# Designing a minibinder for a CheY-like protein

The target is a CheY-like chemotaxis protein from Sphingobium, possibly a single domain of it.

Target sequence: MNLATQGGNAAEVLVIDDVEEIVEELLGLLDLLDIPAAGAHSLDQAMRILHGNPTIRVIACDVRLKRESGLEIIDLVHADSGLAGRDLRYIFMTGDSMQSDAIRAHPVLAKPVQPRELVRLLKAMLGREDEA

Starting binder sequence: DELSEEELEWIKSYIELIEDYPEDGLEELIEIGFELYEELREEGMSSKVQRFFLRLFIKILKKYKRRRRRRRRRRR

Here is the predicted structure of the unmutated complex.
Amino acid sequence: MNLATQGGNAAEVLVIDDVEEIVEELLGLLDLLDIPAAGAHSLDQAMRILHGNPTIRVIACDVRLKRESGLEIIDLVHADSGLAGRDLRYIFMTGDSMQSDAIRAHPVLAKPVQPRELVRLLKAMLGREDEA
Amino acid sequence: DELSEEELEWIKSYIELIEDYPEDGLEELIEIGFELYEELREEGMSSKVQRFFLRLFIKILKKYKRRRRRRRRRRR
């Protein structure tokens, strides 16, 4: 099974983490919960996926990626003429204390991330909290 | 790291719970699984064990979800 969504539903969430197994685990959890999602292992890959998936509304991104800061995704999206008009929401996942302005403006989850808290935030951002 | 006796007992209990759980209880089972994950994490599991448990939890619930759909179809 590839990591793309399986239900034929267009992806609503993008998970960004350079550790492939973590992306696979999170995509598996979201699939269990019928939350269509895509995964990326770098910011370059994430940008391509955003262009190919206009339905993505939420980005869940690890702050420390292999060669770059995940926080840069905000500036990359803002600077991209094809993406700058999209209303994207961000969740950052970090193992360190962070004091940047980006961290203060967006939800942050301490690593190791609790699946319940991530799912709760995603559902709130997608407007799914009360759907039974 | 190998799972402790307590961790194995929790997993076994969760599997047994799934076998007889009501067909519309998937969301409740997911919540119970989150509670088990958090409890085992607070007991100091390594990150490798935590990820192993998460993968197992996802696999078990996907099987339950698939079996539940087949049972509902036959009853209709």

All structures here are computed models, so every effect on binding is a prediction, not a measurement.

## The face opposite the target's Pro115

What does Phe34Met/Glu35Asp/Leu61Phe do to the starting binder, our baseline? Binder Phe34 nestles among target Leu29, Pro115, Arg116 and Val119, binder Glu35 grazes target Arg116, and binder Leu61 rests on target Leu32. The predicted effect is strongly negative, with no reliable placement of the binder. Flexible methionine may fill the ring's space poorly, though any of the substitutions could contribute.

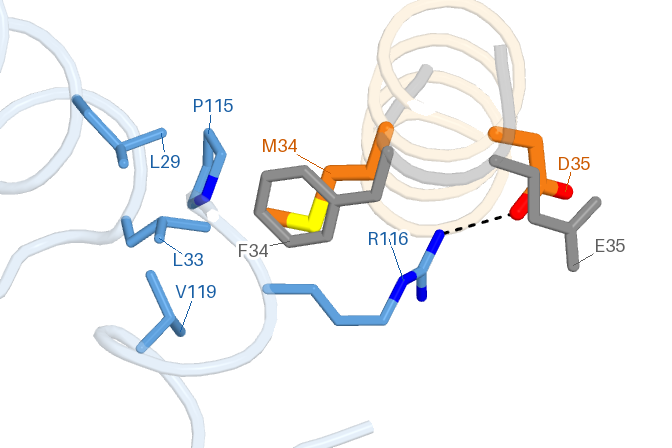
Phe34Met and Glu35Asp near target Leu29, Pro115 and Arg116, with old side chains gray, new ones orange and target residues blue. Dashes in these pictures mark polar contacts in a single prediction; the text goes by what most predictions agree on, which may be fewer bonds.

How does Arg41Phe/Leu61Phe fare? Binder Arg41 hydrogen-bonds to the backbone of target Pro112 and lies against target Gln114, while binder Leu61 meets target Leu32. The design scores far below the baseline and has no dependable pose. Phenylalanine cannot donate that hydrogen bond, and a ring at binder position 61 may crowd its neighbors.

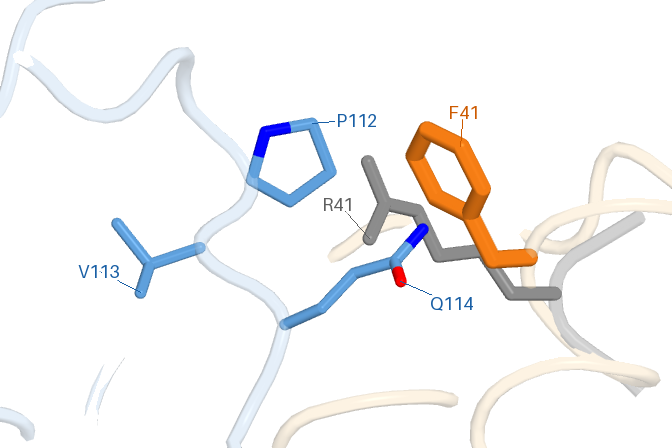
Arg41Phe beside target Pro112, Val113 and Gln114.

What about Tyr37Arg/Glu38Asp? Binder Tyr37 sits on target Pro115, and binder Glu38 forms a salt bridge with target Arg116. This design comes out behind in the prediction. The new arginine pairs with target Glu25, binder Arg51 and Arg55 lose their bridges to that residue, and the shorter aspartate only brushes target Gln114. The added charge seems to displace existing pairings.

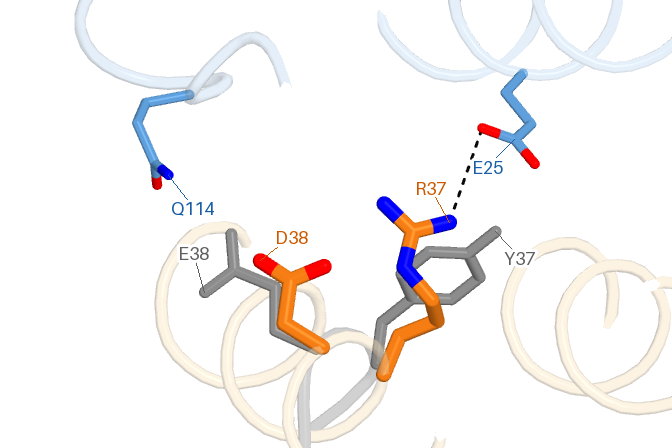
Tyr37Arg and Glu38Asp with target Glu25 and Gln114, the old binder superimposed on the new pose.

What follows from Tyr37Met/Arg41Trp/Leu61Tyr? The original binder residues touch target Pro115, the Pro112 and Gln114 loop, and Leu32, respectively. The design is predicted to bind much more weakly, and its position is uncertain. Losing a ring beside the proline or adding bulk at the other sites could each be responsible.

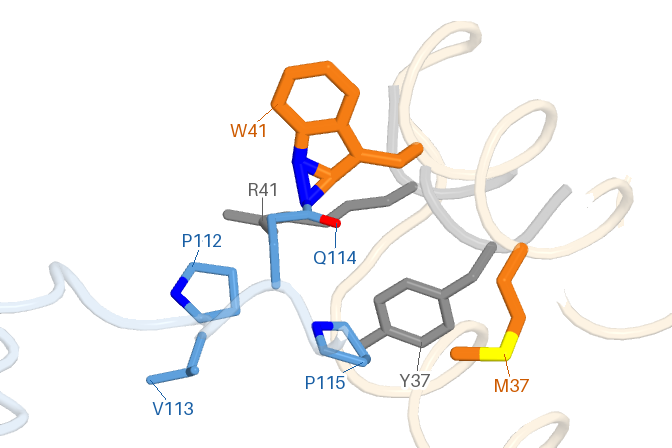
Arg41Trp and Tyr37Met along target Pro112 to Pro115.

## Helix 3 and its surroundings

How does the model respond to Arg51Lys/Ile58Lys/Lys62Glu? In the binder's third helix, Arg51 pairs with target Glu25, Ile58 covers target Gly28 and Leu29, and Lys62 pairs with target Asp31. The design scores far below the baseline, without a trustworthy pose. Plausibly, it both buries a charge on a nonpolar patch and sets one acid against another.

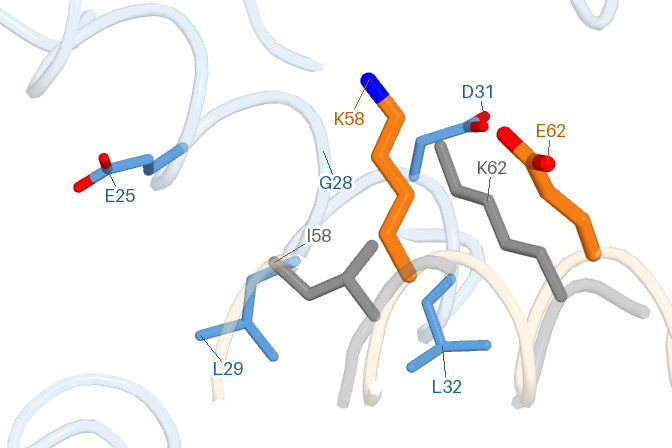
Ile58Lys and Lys62Glu near target Gly28, Leu29 and Asp31, the variant superimposed on the earlier design's pose.

What happens with Glu27His/Arg51Met? Binder Glu27 only skims target Ala132, whereas binder Arg51 bridges to target Glu25. The predicted effect is heavily negative, and no clear binding mode emerges. Methionine keeps a long side chain but gives up the charge, a likely cost, although the histidine may matter too.

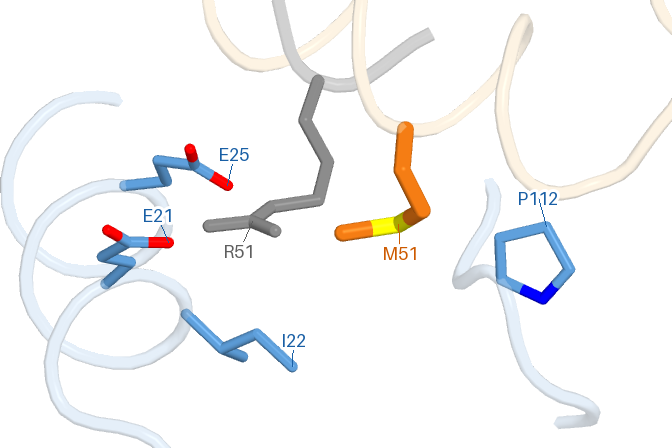
Arg51Met near target Glu21, Ile22 and Glu25.

Where does Tyr37Leu/Arg41Leu/Ile58Tyr land? Binder Tyr37 and Arg41 line the target's Pro112 to Pro115 stretch, and binder Ile58 lies over target Gly28 and Leu29. It comes out far behind in the prediction and cannot be placed with confidence. Glycine lets a partner helix approach closely, perhaps leaving too little room for tyrosine, and the leucines offer neither a ring nor a hydrogen-bonding side chain.

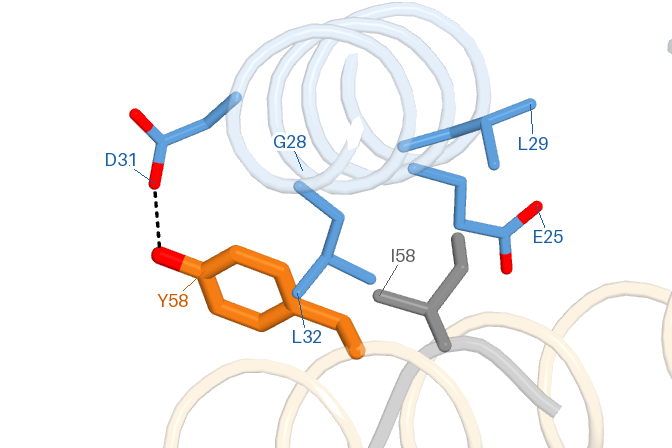
Ile58Tyr facing target Gly28, Leu29 and Leu32.

## Around the target's leucines

What is the effect of Ile30Val/Phe34Trp/Arg41Lys? Binder Ile30 touches target Leu32 and Leu33, binder Phe34 sits between target Leu29 and Pro115, and binder Arg41 reaches the backbone of target Pro112. Predicted binding is much weaker, with no settled pose. Tryptophan is the only enlargement here and may overfill its site.

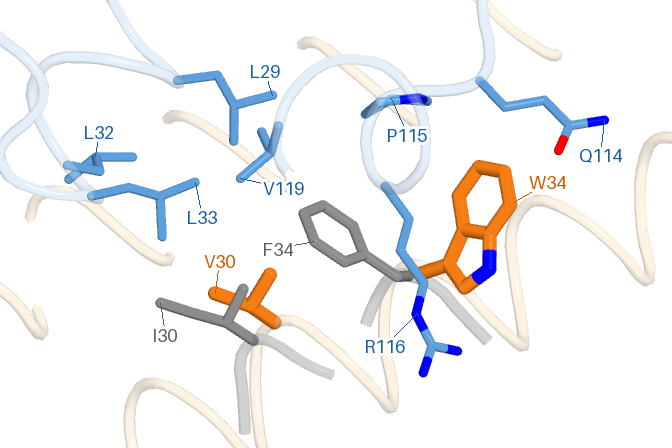
Phe34Trp and Ile30Val among target Leu29, Leu32, Leu33 and Pro115.

What does Glu27Asn/Phe57Val change? Binder Glu27 has a faint contact with target Ala132, and binder Phe57 has no consistent partner on the target. The design scores below the baseline. The asparagine grazes target Glu131, the valine makes no steady contact, and binder Arg51 loses its bridge to target Glu25. The effect may be indirect, since the local contacts do not explain it.

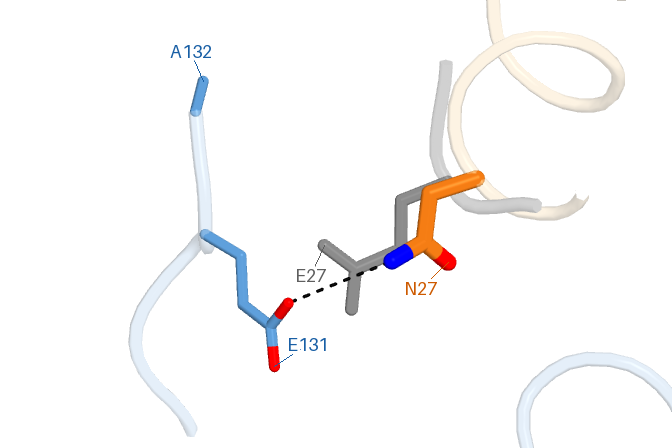
Glu27Asn near target Glu131 and Ala132.

And Phe34Leu/Lys65Ile? Binder Phe34 lies against target Leu29, Pro115, Arg116 and Val119, while binder Lys65 hydrogen-bonds to the backbone of target Leu32 and pairs with target Asp34. The predicted effect is strongly negative, leaving the pose unresolved. Leucine may underfill the ring's site, and isoleucine's side chain can make neither of lysine's polar bonds.

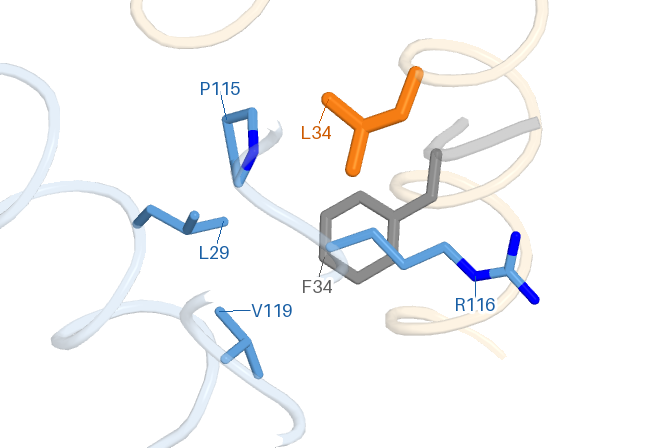
Phe34Leu opposite target Leu29, Pro115, Arg116 and Val119.

How does Ile30Val/Ser47Glu/Arg74Ala compare? Binder Ile30 spans target Leu32 and Leu33, while binder Ser47 and Arg74 make no lasting contact with the target. The design comes out ahead in the prediction and becomes the baseline. Valine keeps target Leu33, the glutamate reaches target Pro112, and the alanine stays clear. That new contact or reduced charge repulsion in the binder's arginine-rich tail might help, but neither is tested alone. Valine is evidently tolerated, casting suspicion on its earlier companions, Phe34Trp and Arg41Lys.

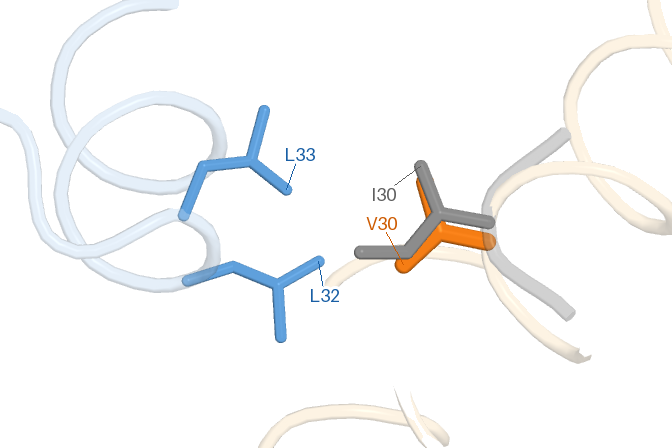
Ile30Val beside target Leu32 and Leu33.

What comes of adding Leu26Phe/Glu35Asp? Binder Leu26 only just reaches target Leu32, as binder Glu35 does target Arg116. The design is predicted to bind more tightly, and both substitutions join the baseline. The phenylalanine covers target Leu32 and Leu33, the aspartate forms a salt bridge with target Arg116, and binder Tyr37 now also meets target Gln114. Turning marginal contacts into firm ones is the likely benefit.

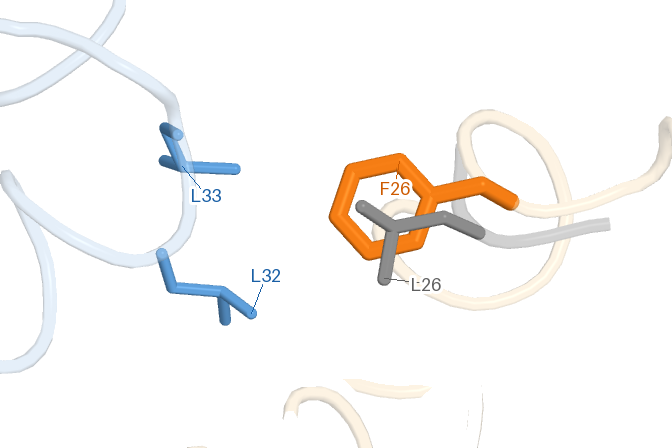
Leu26Phe next to target Leu32 and Leu33.

## The target's Pro112 to Arg116 stretch

What does Glu31Asp/Tyr37Trp/Arg41His bring? Binder Glu31 pairs with target Arg116, binder Tyr37 touches target Gln114 and Pro115, and binder Arg41 contacts target Gln114 and the Pro112 backbone. The design scores above the baseline and replaces it. The aspartate keeps the salt bridge, tryptophan spreads along target Pro112, Val113, Gln114 and Pro115, and histidine rests on target Pro112. Binder Phe34 and Phe57 also gain contact with target Leu29 and Leu32, respectively. The broad ring may compensate for arginine's lost hydrogen bond, though credit belongs to the set.

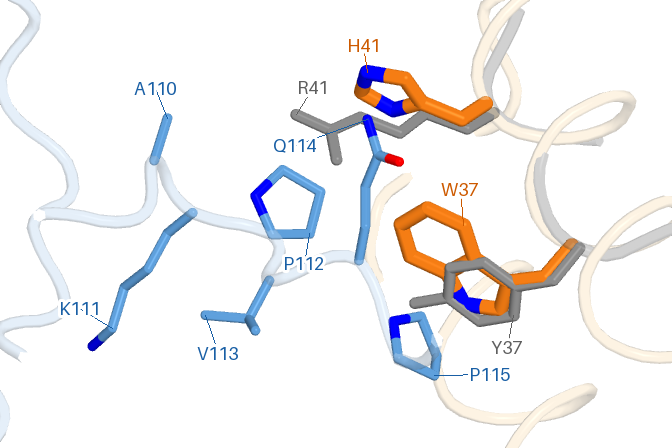
Tyr37Trp and Arg41His along target Ala110 to Pro115.

How does Phe34Trp/Arg51Gln do in this setting? Binder Phe34 contacts target Leu29, Pro115 and Arg116, and binder Arg51 pairs with target Glu25. The design falls far behind in the prediction, with no credible pose. An oversized ring and a missing charge are both plausible causes, in line with earlier designs at these positions.

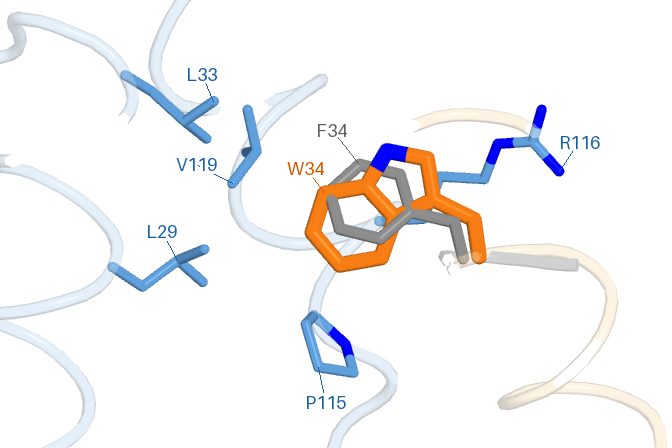
Phe34Trp among target Leu29, Pro115, Arg116 and Val119.

What about Glu27Ile/Asp31Leu? Binder Glu27 now has no regular target contact, while binder Asp31 bridges to target Arg116. The predicted effect is large and negative. Isoleucine settles against target Ala132, but leucine merely brushes target Arg116, and binder Phe34 loses target Leu29. A small peripheral contact probably cannot repay a lost salt bridge.

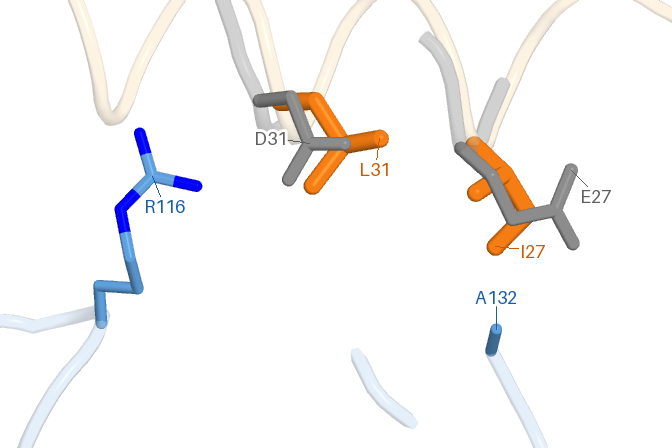
Asp31Leu and Glu27Ile with target Arg116 and Ala132.

## The edge of the interface and beyond

What happens with Tyr14Lys/Glu27Asp, at binder positions that have no steady hold on the target? The design is predicted to bind far more weakly. Neither new residue engages the target. Binder Ile58 gains target Glu25 and Leu32, but binder Phe34 loses target Leu29, and binder Trp37 loses target Pro112 and Val113. Replacing a tyrosine in the first helix might disturb the binder's own packing.

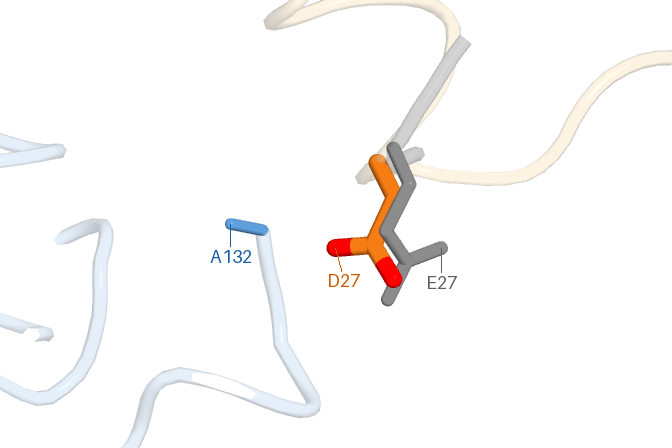
Glu27Asp with target Ala132.

How does Glu27Asp/Tyr64Val/Arg68Glu fare, given that none of these binder residues consistently touches the target? It scores below the baseline. Of the new residues, only the aspartate reaches the target, grazing Ala132. Binder Ile58 again gains target Glu25 and Leu32, while binder Phe34, Leu54 and Phe57 lose target Leu29, Pro115 and Leu32, respectively. This suggests a subtly shifted fit.

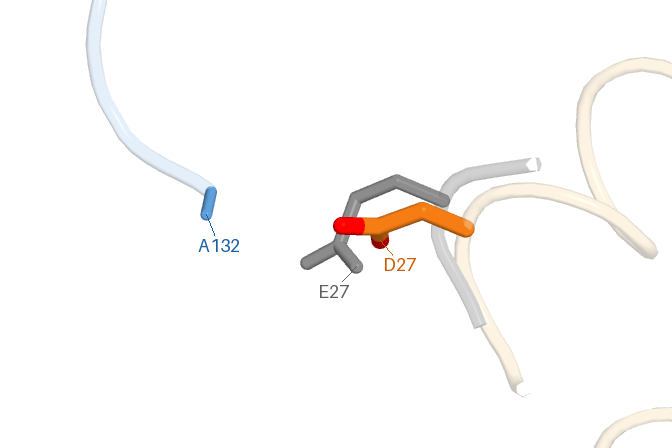
Glu27Asp near target Ala132.

And what of Ser4Thr/Glu23Gly, in binder loops that make no steady target contact? The predicted effect is negative. Both residues remain off the interface, binder Ile58 gains target Leu32, and binder Phe26 and Phe57 lose target Leu33 and Leu32, respectively. Glycine might loosen the loop before helix 2, but the contacts do not establish a cause.

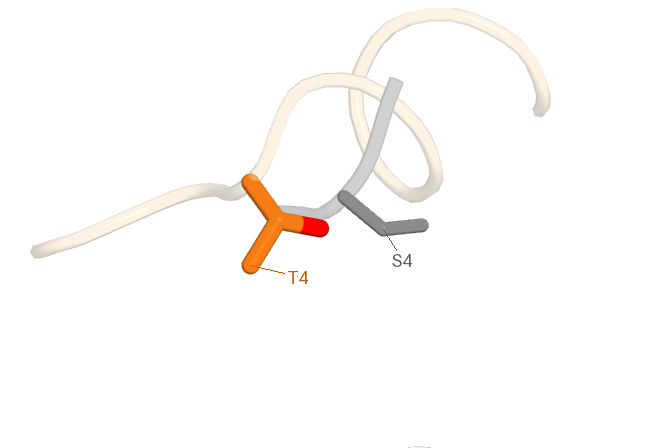
Ser4Thr, with the old binder superimposed on the new pose and no target residue close enough to draw.

## What the target wants from a binder

The best design carries Leu26Phe/Ile30Val/Glu31Asp/Glu35Asp/Tyr37Trp/Arg41His/Ser47Glu/Arg74Ala. It scores far above the starting binder, with a confidently predicted interface.

Its sequence: DELSEEELEWIKSYIELIEDYPEDGFEELVDIGFDLWEELHEEGMSEKVQRFFLRLFIKILKKYKRRRRRRRRARR

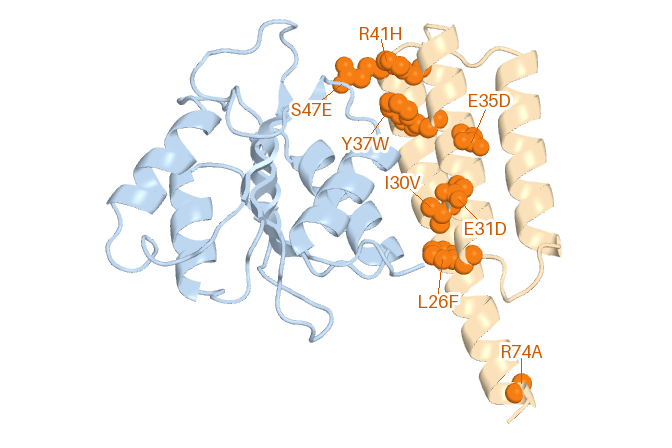
The whole final complex, with the target pale blue, the binder pale orange and side chains that differ from the start as orange spheres.

The predictions favor a nonpolar center with well-matched side chains. Binder Phe34 fits between target Leu29 and Pro115, while binder Phe26, Val30, Phe57, Ile58 and Leu61 cover the target's Gly28 to Leu33 patch. Along the target's Pro112 to Pro115 stretch, the favored combination is a broad ring at binder position 37 with histidine at 41, accompanied by binder Leu54.

Around that center, they favor complementary charges. Binder Asp31, Asp35 and Glu38 pair with target Arg116. Binder Arg51 and Arg55 pair with target Glu25, and binder Lys62 and Lys65 with target Asp31 and Asp34, respectively.

Because substitutions come in groups, the warnings apply to patterns more than to single residues. The predictions disfavor replacing binder Phe34 or Arg51, putting rings at binder positions 58 or 61, and removing or reversing paired charges. Even positions off the interface call for care, as every design that alters binder Glu27 comes out behind in the prediction.